The target was a DUF7736 domain-containing protein from Colossusvirus. Its binding site was formed by several helices, their adjoining loops and a short strand near the C-terminus.

Target sequence: MTEITIYTKAFPTLDVLGATSGYLLADMGGIYEVLNFMTDSDLFTHQLPRAMEPAREAFIRYNPAMVPFFAEIKEMTQEQILAARDVWVMKYGPTLDVPRIPSHKYEAMDPISELVAMRGGADTVEVIVV

Starting binder, an antibody Fv: VH: QVQLQHSGGGLEQPGGSLRISCAASGFPGLFYDNSWVRQAPGKGLQWVSTIDTFLGWTHYADSVRGRFTVSRDTSKNMVYLQMNSLRVEDTALYYCVKRFFSEFFWGQGTLVTVSS VL: DIQMTQSPATLSVSPGETVTLSCRASQSINTGPAWYRHKAGQAPMILVSGVSSLESGAPARFSGSGYGTEFTLTITSLQSEDFAVYYCLQYFGYSWTFGQGTKVEVK

In silico complex, binder last:
Amino acid sequence: MTEITIYTKAFPTLDVLGATSGYLLADMGGIYEVLNFMTDSDLFTHQLPRAMEPAREAFIRYNPAMVPFFAEIKEMTQEQILAARDVWVMKYGPTLDVPRIPSHKYEAMDPISELVAMRGGADTVEVIVV
Amino acid sequence: QVQLQHSGGGLEQPGGSLRISCAASGFPGLFYDNSWVRQAPGKGLQWVSTIDTFLGWTHYADSVRGRFTVSRDTSKNMVYLQMNSLRVEDTALYYCVKRFFSEFFWGQGTLVTVSS
Amino acid sequence: DIQMTQSPATLSVSPGETVTLSCRASQSINTGPAWYRHKAGQAPMILVSGVSSLESGAPARFSGSGYGTEFTLTITSLQSEDFAVYYCLQYFGYSWTFGQGTKVEVK
Repeated sequence: MTEITIYTKAFPTLDVLGATSGYLLADMGGIYEVLNFMTDSDLFTHQLPRAMEPAREAFIRYNPAMVPFFAEIKEMTQEQILAARDVWVMKYGPTLDVPRIPSHKYEAMDPISELVAMRGGADTVEVIVV
Repeated sequence: QVQLQHSGGGLEQPGGSLRISCAASGFPGLFYDNSWVRQAPGKGLQWVSTIDTFLGWTHYADSVRGRFTVSRDTSKNMVYLQMNSLRVEDTALYYCVKRFFSEFFWGQGTLVTVSS
Repeated sequence: DIQMTQSPATLSVSPGETVTLSCRASQSINTGPAWYRHKAGQAPMILVSGVSSLESGAPARFSGSGYGTEFTLTITSLQSEDFAVYYCLQYFGYSWTFGQGTKVEVK
């Protein structure tokens, strides 16, 4: 049997789920760490939302067993989500592995260049430096 | 099950002002935006403005920049579009749209008519 | 701003046919596009997002593809509800751009 090794890294479960779902399941530091690995970047705050959907797609492709989580959370209230975090850690374990996002699915952008692109049409722009 | 309820709208004269609003149920997502999209009679969909909930950024189409202001009140889950210096070409059905990643939730629309 | 150009402007077809709608971006886009079906008097219905992801509730006869600046929506076996106007949407950077629309009408 030929084993194919995919470059992955383990992160706390709620960090992975927060970074790939966009729900507030973990501190922002954890979200940065997951997305910085998955994009091979040092992302600024304004760059996080654009990274999250490709990250979700790559995560689901790597671990299809997680598809039900994304279907479930869409139907939950904030109170239900907060109550479910410990249940998810028990169900999925303390950590989850994530892959890199394939290079054709995410284009890394210089933070200033991306900010300029996002300012097309904007009257106010507030960059939050973390 | 996101529901968007429109209010406001109506008839106004050129040069006048009008505010339209959109109520949304609470949403537990961290990164989403609220947009206004309009459709003038016999025309296609046209993006008007967006307000981002995480960054607080606002964005406007060139045709409304300097005349329209999008804002929100997160405590009330309300999104507003203040329309000043109205023109006849602003006549349209105005939709409130919430976007969470690639998921889009549309309101029913509210009609704004600008005529002398 | 990124311009989205749709073609054709109008497509006259019969039920049961397979059609392909095109959308070209003025520059490469990293997010989207999405495709909407819009019937008069109704809110637009999303069909496909993220280029090729079929939305929950969208019929399986819809599929999207594309890369860079060229994107397509394919509808296999057209149904009566599919005679409508179709829009592509780019939403990179929160400055959205709709294409001008393709009207699909019964021959």

None of the binders was made or assayed, so all structures and binding effects are predictions. Numbering is sequential along each chain. Binder residues are marked VH or VL, and unmarked residues belong to the target.

## Round 1

F to L at VH position 31 was paired with S to T at VL position 95. The phenylalanine, in CDR-H1, lay against L48, P49 and M52, and the CDR-L3 serine hydrogen-bonded to the G120 backbone. Predicted affinity was reduced. The variant could not be placed reliably, but leucine may have covered the hydrophobic patch less fully.

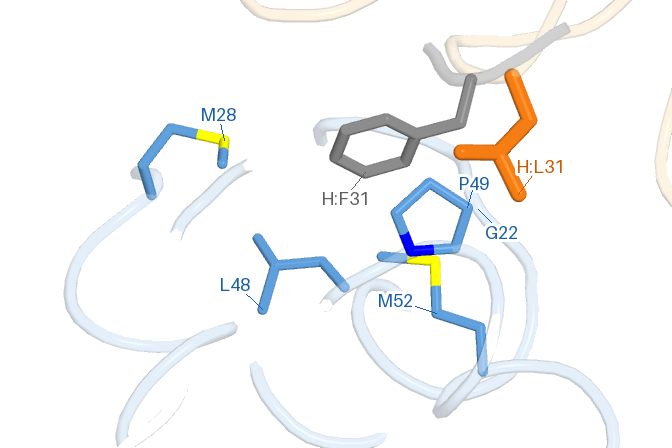
F to L at VH position 31 near L48, P49 and M52, with the old side chain gray, the new one orange and target residues blue. Dashes in these pictures mark polar contacts in a single prediction; the text counts only contacts that most of the models share.

## Round 2

F to V at VH position 100 replaced a CDR-H3 ring resting on G22 and Y23. This yielded a binder expected to grip less firmly than the working design, still the starting Fv. No dependable pose emerged, though valine was plausibly too short to reach this target loop.

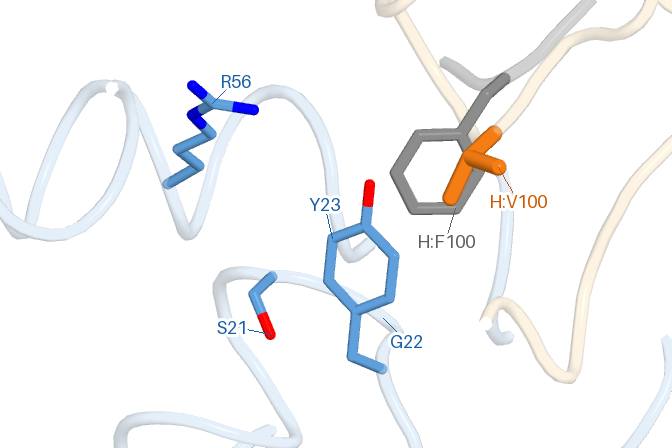
F to V at VH position 100 near S21, G22 and Y23.

## Round 3

The substitutions were F to Y at VH position 31, S to T at VH position 102 and S to T at VL position 53. VH F31 contacted L48, P49 and M52, VH S102 hydrogen-bonded to E53, and VL S53 had no stable partner. The computed binding outlook was negative. The new contacts were uncertain. A hydroxyl might suit the nonpolar patch poorly, but no substitution was tested alone.

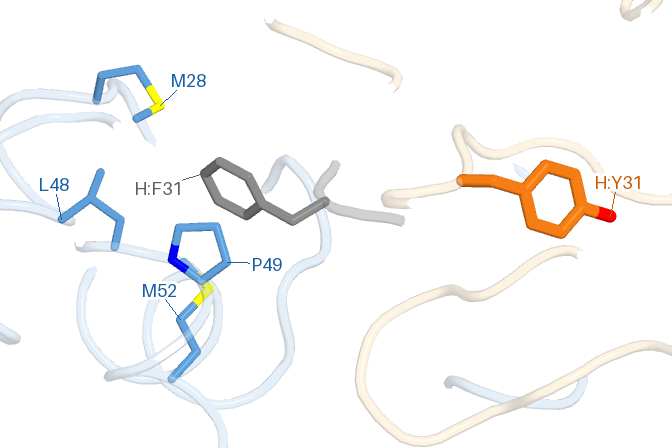
F to Y at VH position 31, overlaid on the earlier pose beside M28, L48, P49 and M52.

## Round 4

T to L at VH position 58 removed a CDR-H2 hydroxyl that hydrogen-bonded to T124. With it, the binder was predicted to hold the target more firmly, and the variant became the working design. The leucine made no persistent contact, while VH H59 lost A122 and VH Y60 lost D123, so the contacts did not explain the gain.

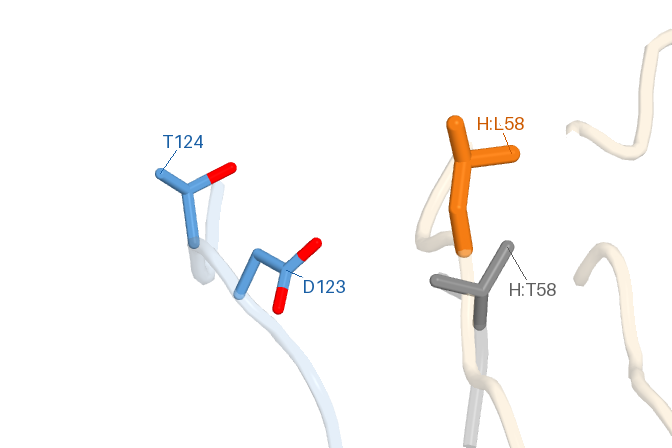
T to L at VH position 58 near D123 and T124.

## Round 5

This round combined F to I at VH position 31, G to P at VH position 56 and Y to D at VL position 94. VH F31 covered the patch around P49, VH G56 grazed I128, and VL Y94 met M118 through both packing and a backbone hydrogen bond. Afterwards, modelled affinity was much lower. Without a trustworthy pose, the loss of either ring and the backbone restriction imposed by proline all remained possible causes.

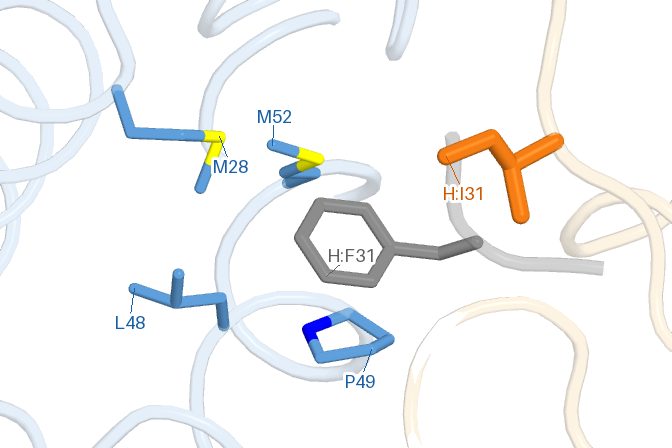
F to I at VH position 31, overlaid on the earlier pose beside M28, L48, P49 and M52.

## Round 6

W to I at VH position 57 accompanied N to Y at VL position 30. The tryptophan leaned on L115, and the CDR-L1 asparagine only brushed R50, E107 and M109. The variant's predicted binding far outperformed the working design, and both substitutions were kept.

VL Y30 now lay against all three residues, whereas VH I57 lightly touched V125, E126 and I128. Backbone hydrogen bonds appeared from VH G56 to I128, VH L58 to E126 and VL D1 to G120. Tyrosine probably filled a gap, and removing the bulky indole may have let CDR-H2 pair with the target strand, but their contributions were not separated.

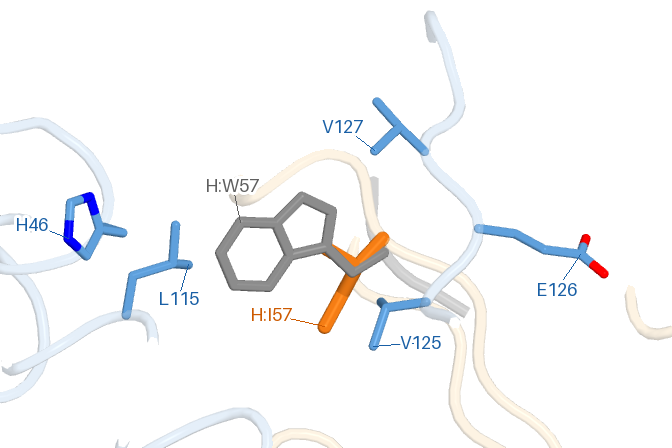
W to I at VH position 57 near H46, L115, V125 and E126.

## Round 7

VH received G to Q at position 29, D to M at position 52 and F to H at position 100. The glycine skimmed G22 and Y23, the aspartate had no consistent contact, and the phenylalanine rested on G22 and Y23. Computed affinity improved, and all three were carried forward.

VH Q29 packed against Y23 and hydrogen-bonded to it, VH H100 hydrogen-bonded to the S21 backbone, and VH M52 just reached M118. Elsewhere, packing was gained at L48, V125 and E126, although VH F101 lost P49 and VL Y94 lost L115. The target loop may favor polar partners long enough to reach it, though removing the aspartate's charge could also have helped.

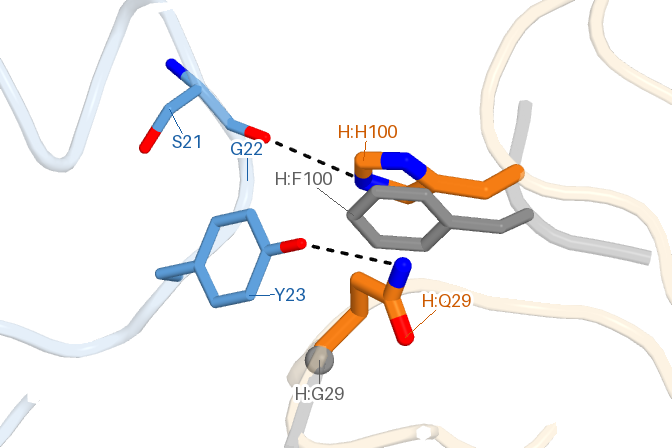
F to H at VH position 100 and G to Q at VH position 29 near S21, G22 and Y23.

## Round 8

P to M at VH position 28 came with F to I at VL position 92. The proline sat against Y23 and Q78, and the CDR-L3 phenylalanine against A117 and M118. The resulting binder was predicted to grip far less firmly.

VH M28 contacted Q78, I81 and L82 and formed a backbone hydrogen bond with L24, but VL I92 had no lasting contact. The pose moved, breaking the bond between VH G56 and I128. The added contacts apparently could not offset these losses.

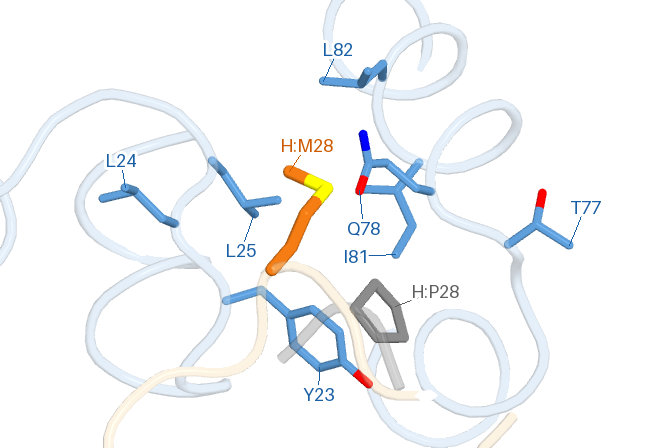
P to M at VH position 28 near Y23, L24, Q78, I81 and L82.

## Round 9

VL received F to L at position 92 and Y to Q at position 94. VL F92 covered A117 and M118, while VL Y94 lay against M118, R119 and V125 and shared a backbone hydrogen bond with M118. The predicted outlook for binding was strongly negative.

VL L92 disengaged, and VL Q94 only grazed A117, G120 and G121. In the altered pose, VH F54 also lost M28 and L48. One or both rings had probably steadied the Fv on the helix bearing M118.

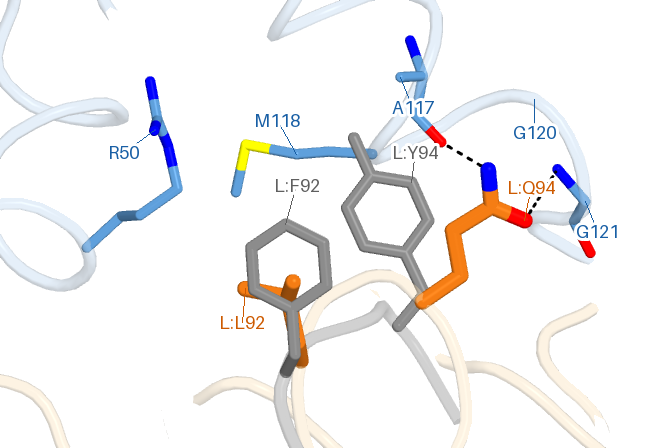
Y to Q at VL position 94 and F to L at VL position 92 near A117, M118 and G120, with the old binder overlaid on the new pose.

## Round 10

F to L at VL position 92 was made alone, replacing the ring on A117 and M118. With this substitution, the modelled binder held the target much less firmly. Leucine again found no stable contact, and the binder shifted, separating VH F54 from M28 and L48. Hydrophobicity alone seemed insufficient here without the reach and flat face of the ring.

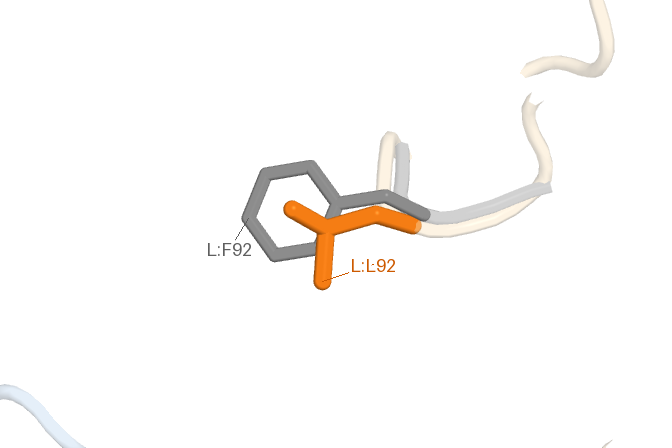
F to L at VL position 92, with the old binder overlaid on the new pose and no target residue close enough to draw.

## Round 11

Y to Q at VL position 94 was also made alone, replacing the ring against M118, R119 and V125. Expected affinity was far lower after the change. Glutamine settled on G120 instead, the backbone bond to M118 disappeared, and the displaced binder lost the link from VH G56 to I128. A flexible amide evidently could not supply tyrosine's broad packing surface.

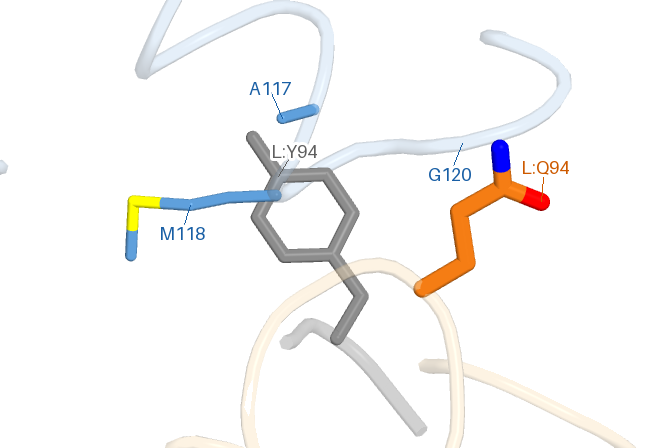
Y to Q at VL position 94 near A117, M118 and G120, with the old binder overlaid on the new pose.

## Round 12

The VH substitutions were P to G at position 28, Q to L at position 29 and F to M at position 101. The proline touched Y23 and Q78, the glutamine hydrogen-bonded to Y23, and the phenylalanine spanned S21, G22, M52, E53 and R56. Predicted binding roughly paralleled that of the working design, which was retained.

VH G28 formed a backbone hydrogen bond with L24, VH L29 lay on Y23, and VH M101 kept S21, M52 and E53. These contacts may have roughly balanced those lost.

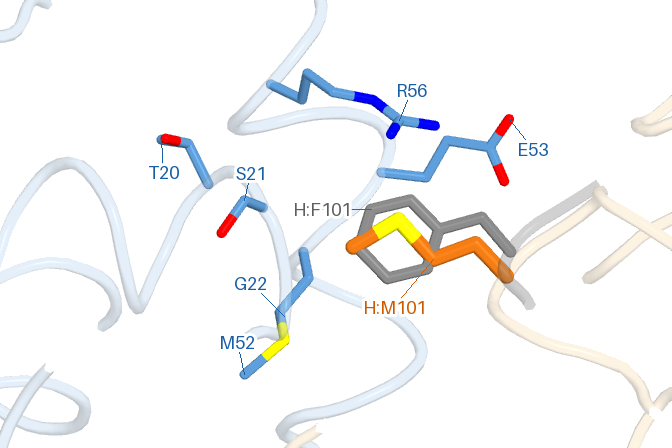
F to M at VH position 101 near S21, G22, M52, E53 and R56.

## Round 13

F to M at VH position 101 was paired with G to L at VL position 32. The phenylalanine bridged S21 and G22 to M52, E53 and R56, while the CDR-L1 glycine had no regular partner. Predicted affinity was reduced.

VH M101 kept only M52, E53 and R56, and VL L32 brushed R50. VH H100 switched its hydrogen bond from S21 to G22, and VH F54 lost L48. Because the methionine had been tolerated in round 12, the added leucine bulk was a plausible but unproven cause.

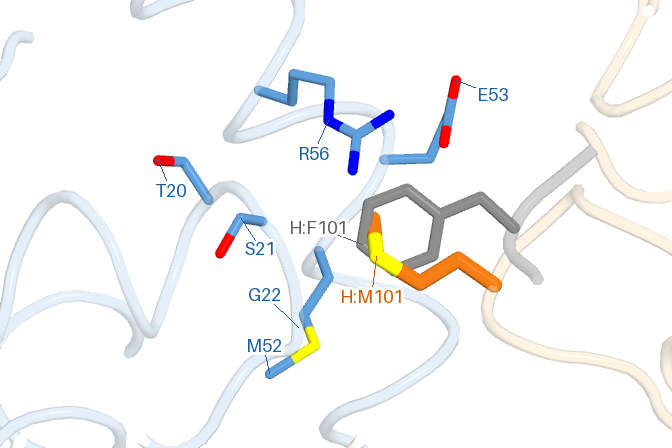
F to M at VH position 101 beside S21, G22, M52, E53 and R56.

## Round 14

G to A at VL position 93 added a methyl group to a residue in faint contact with M118. This gave a binder computed to grip less firmly than the working design. The alanine packed against M118 and VH Y60 gained E126, but VH L58 lost its packing on E126 and VH H59 lost V125. The methyl may have nudged CDR-H2 out of its fit along the strand.

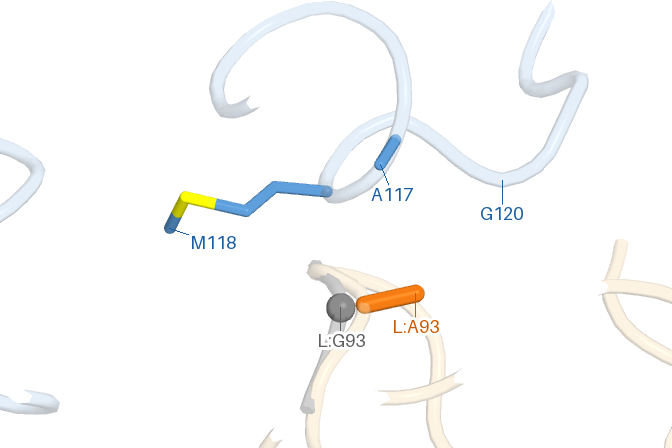
G to A at VL position 93 near A117, M118 and G120.

## Final design and target preferences

The best design came from round 7 and was predicted to bind far better than the start. It carried VH Q29, M52, I57, L58 and H100, together with VL Y30.

Final sequence: VH: QVQLQHSGGGLEQPGGSLRISCAASGFPQLFYDNSWVRQAPGKGLQWVSTIMTFLGILHYADSVRGRFTVSRDTSKNMVYLQMNSLRVEDTALYYCVKRHFSEFFWGQGTLVTVSS VL: DIQMTQSPATLSVSPGETVTLSCRASQSIYTGPAWYRHKAGQAPMILVSGVSSLESGAPARFSGSGYGTEFTLTITSLQSEDFAVYYCLQYFGYSWTFGQGTKVEVK

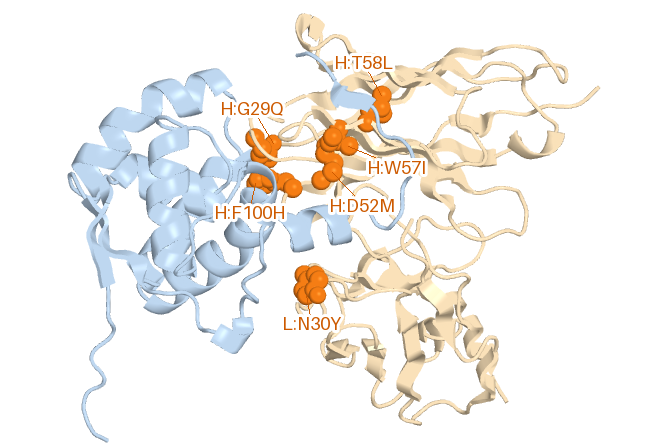
The final complex, with the target pale blue, the binder pale orange and side chains that differ from the start shown as orange spheres.

The predictions most clearly favored aromatic rings at VL positions 92 and 94, packed around M118, with glycine between them. They also favored leucine at VH position 58, in a CDR-H2 whose backbone paired with E126 and I128. VH F31, VH F54 and VH F101 covered the hydrophobic surface around M28, L48, P49 and M52, while VH S102 and VH E103 supplied polar partners for E53 and K74.

Other preferences rested on combined substitutions. Isoleucine at VH position 57 was favored together with tyrosine at VL position 30, and hydrogen-bonding side chains at VH positions 29 and 100 together with methionine at VH position 52.

The predictions argued against aliphatic residues at VL position 92, glutamine at VL position 94, alanine at VL position 93 and valine at VH position 100. Replacing VH F31 was also consistently disfavored, although it was never changed alone.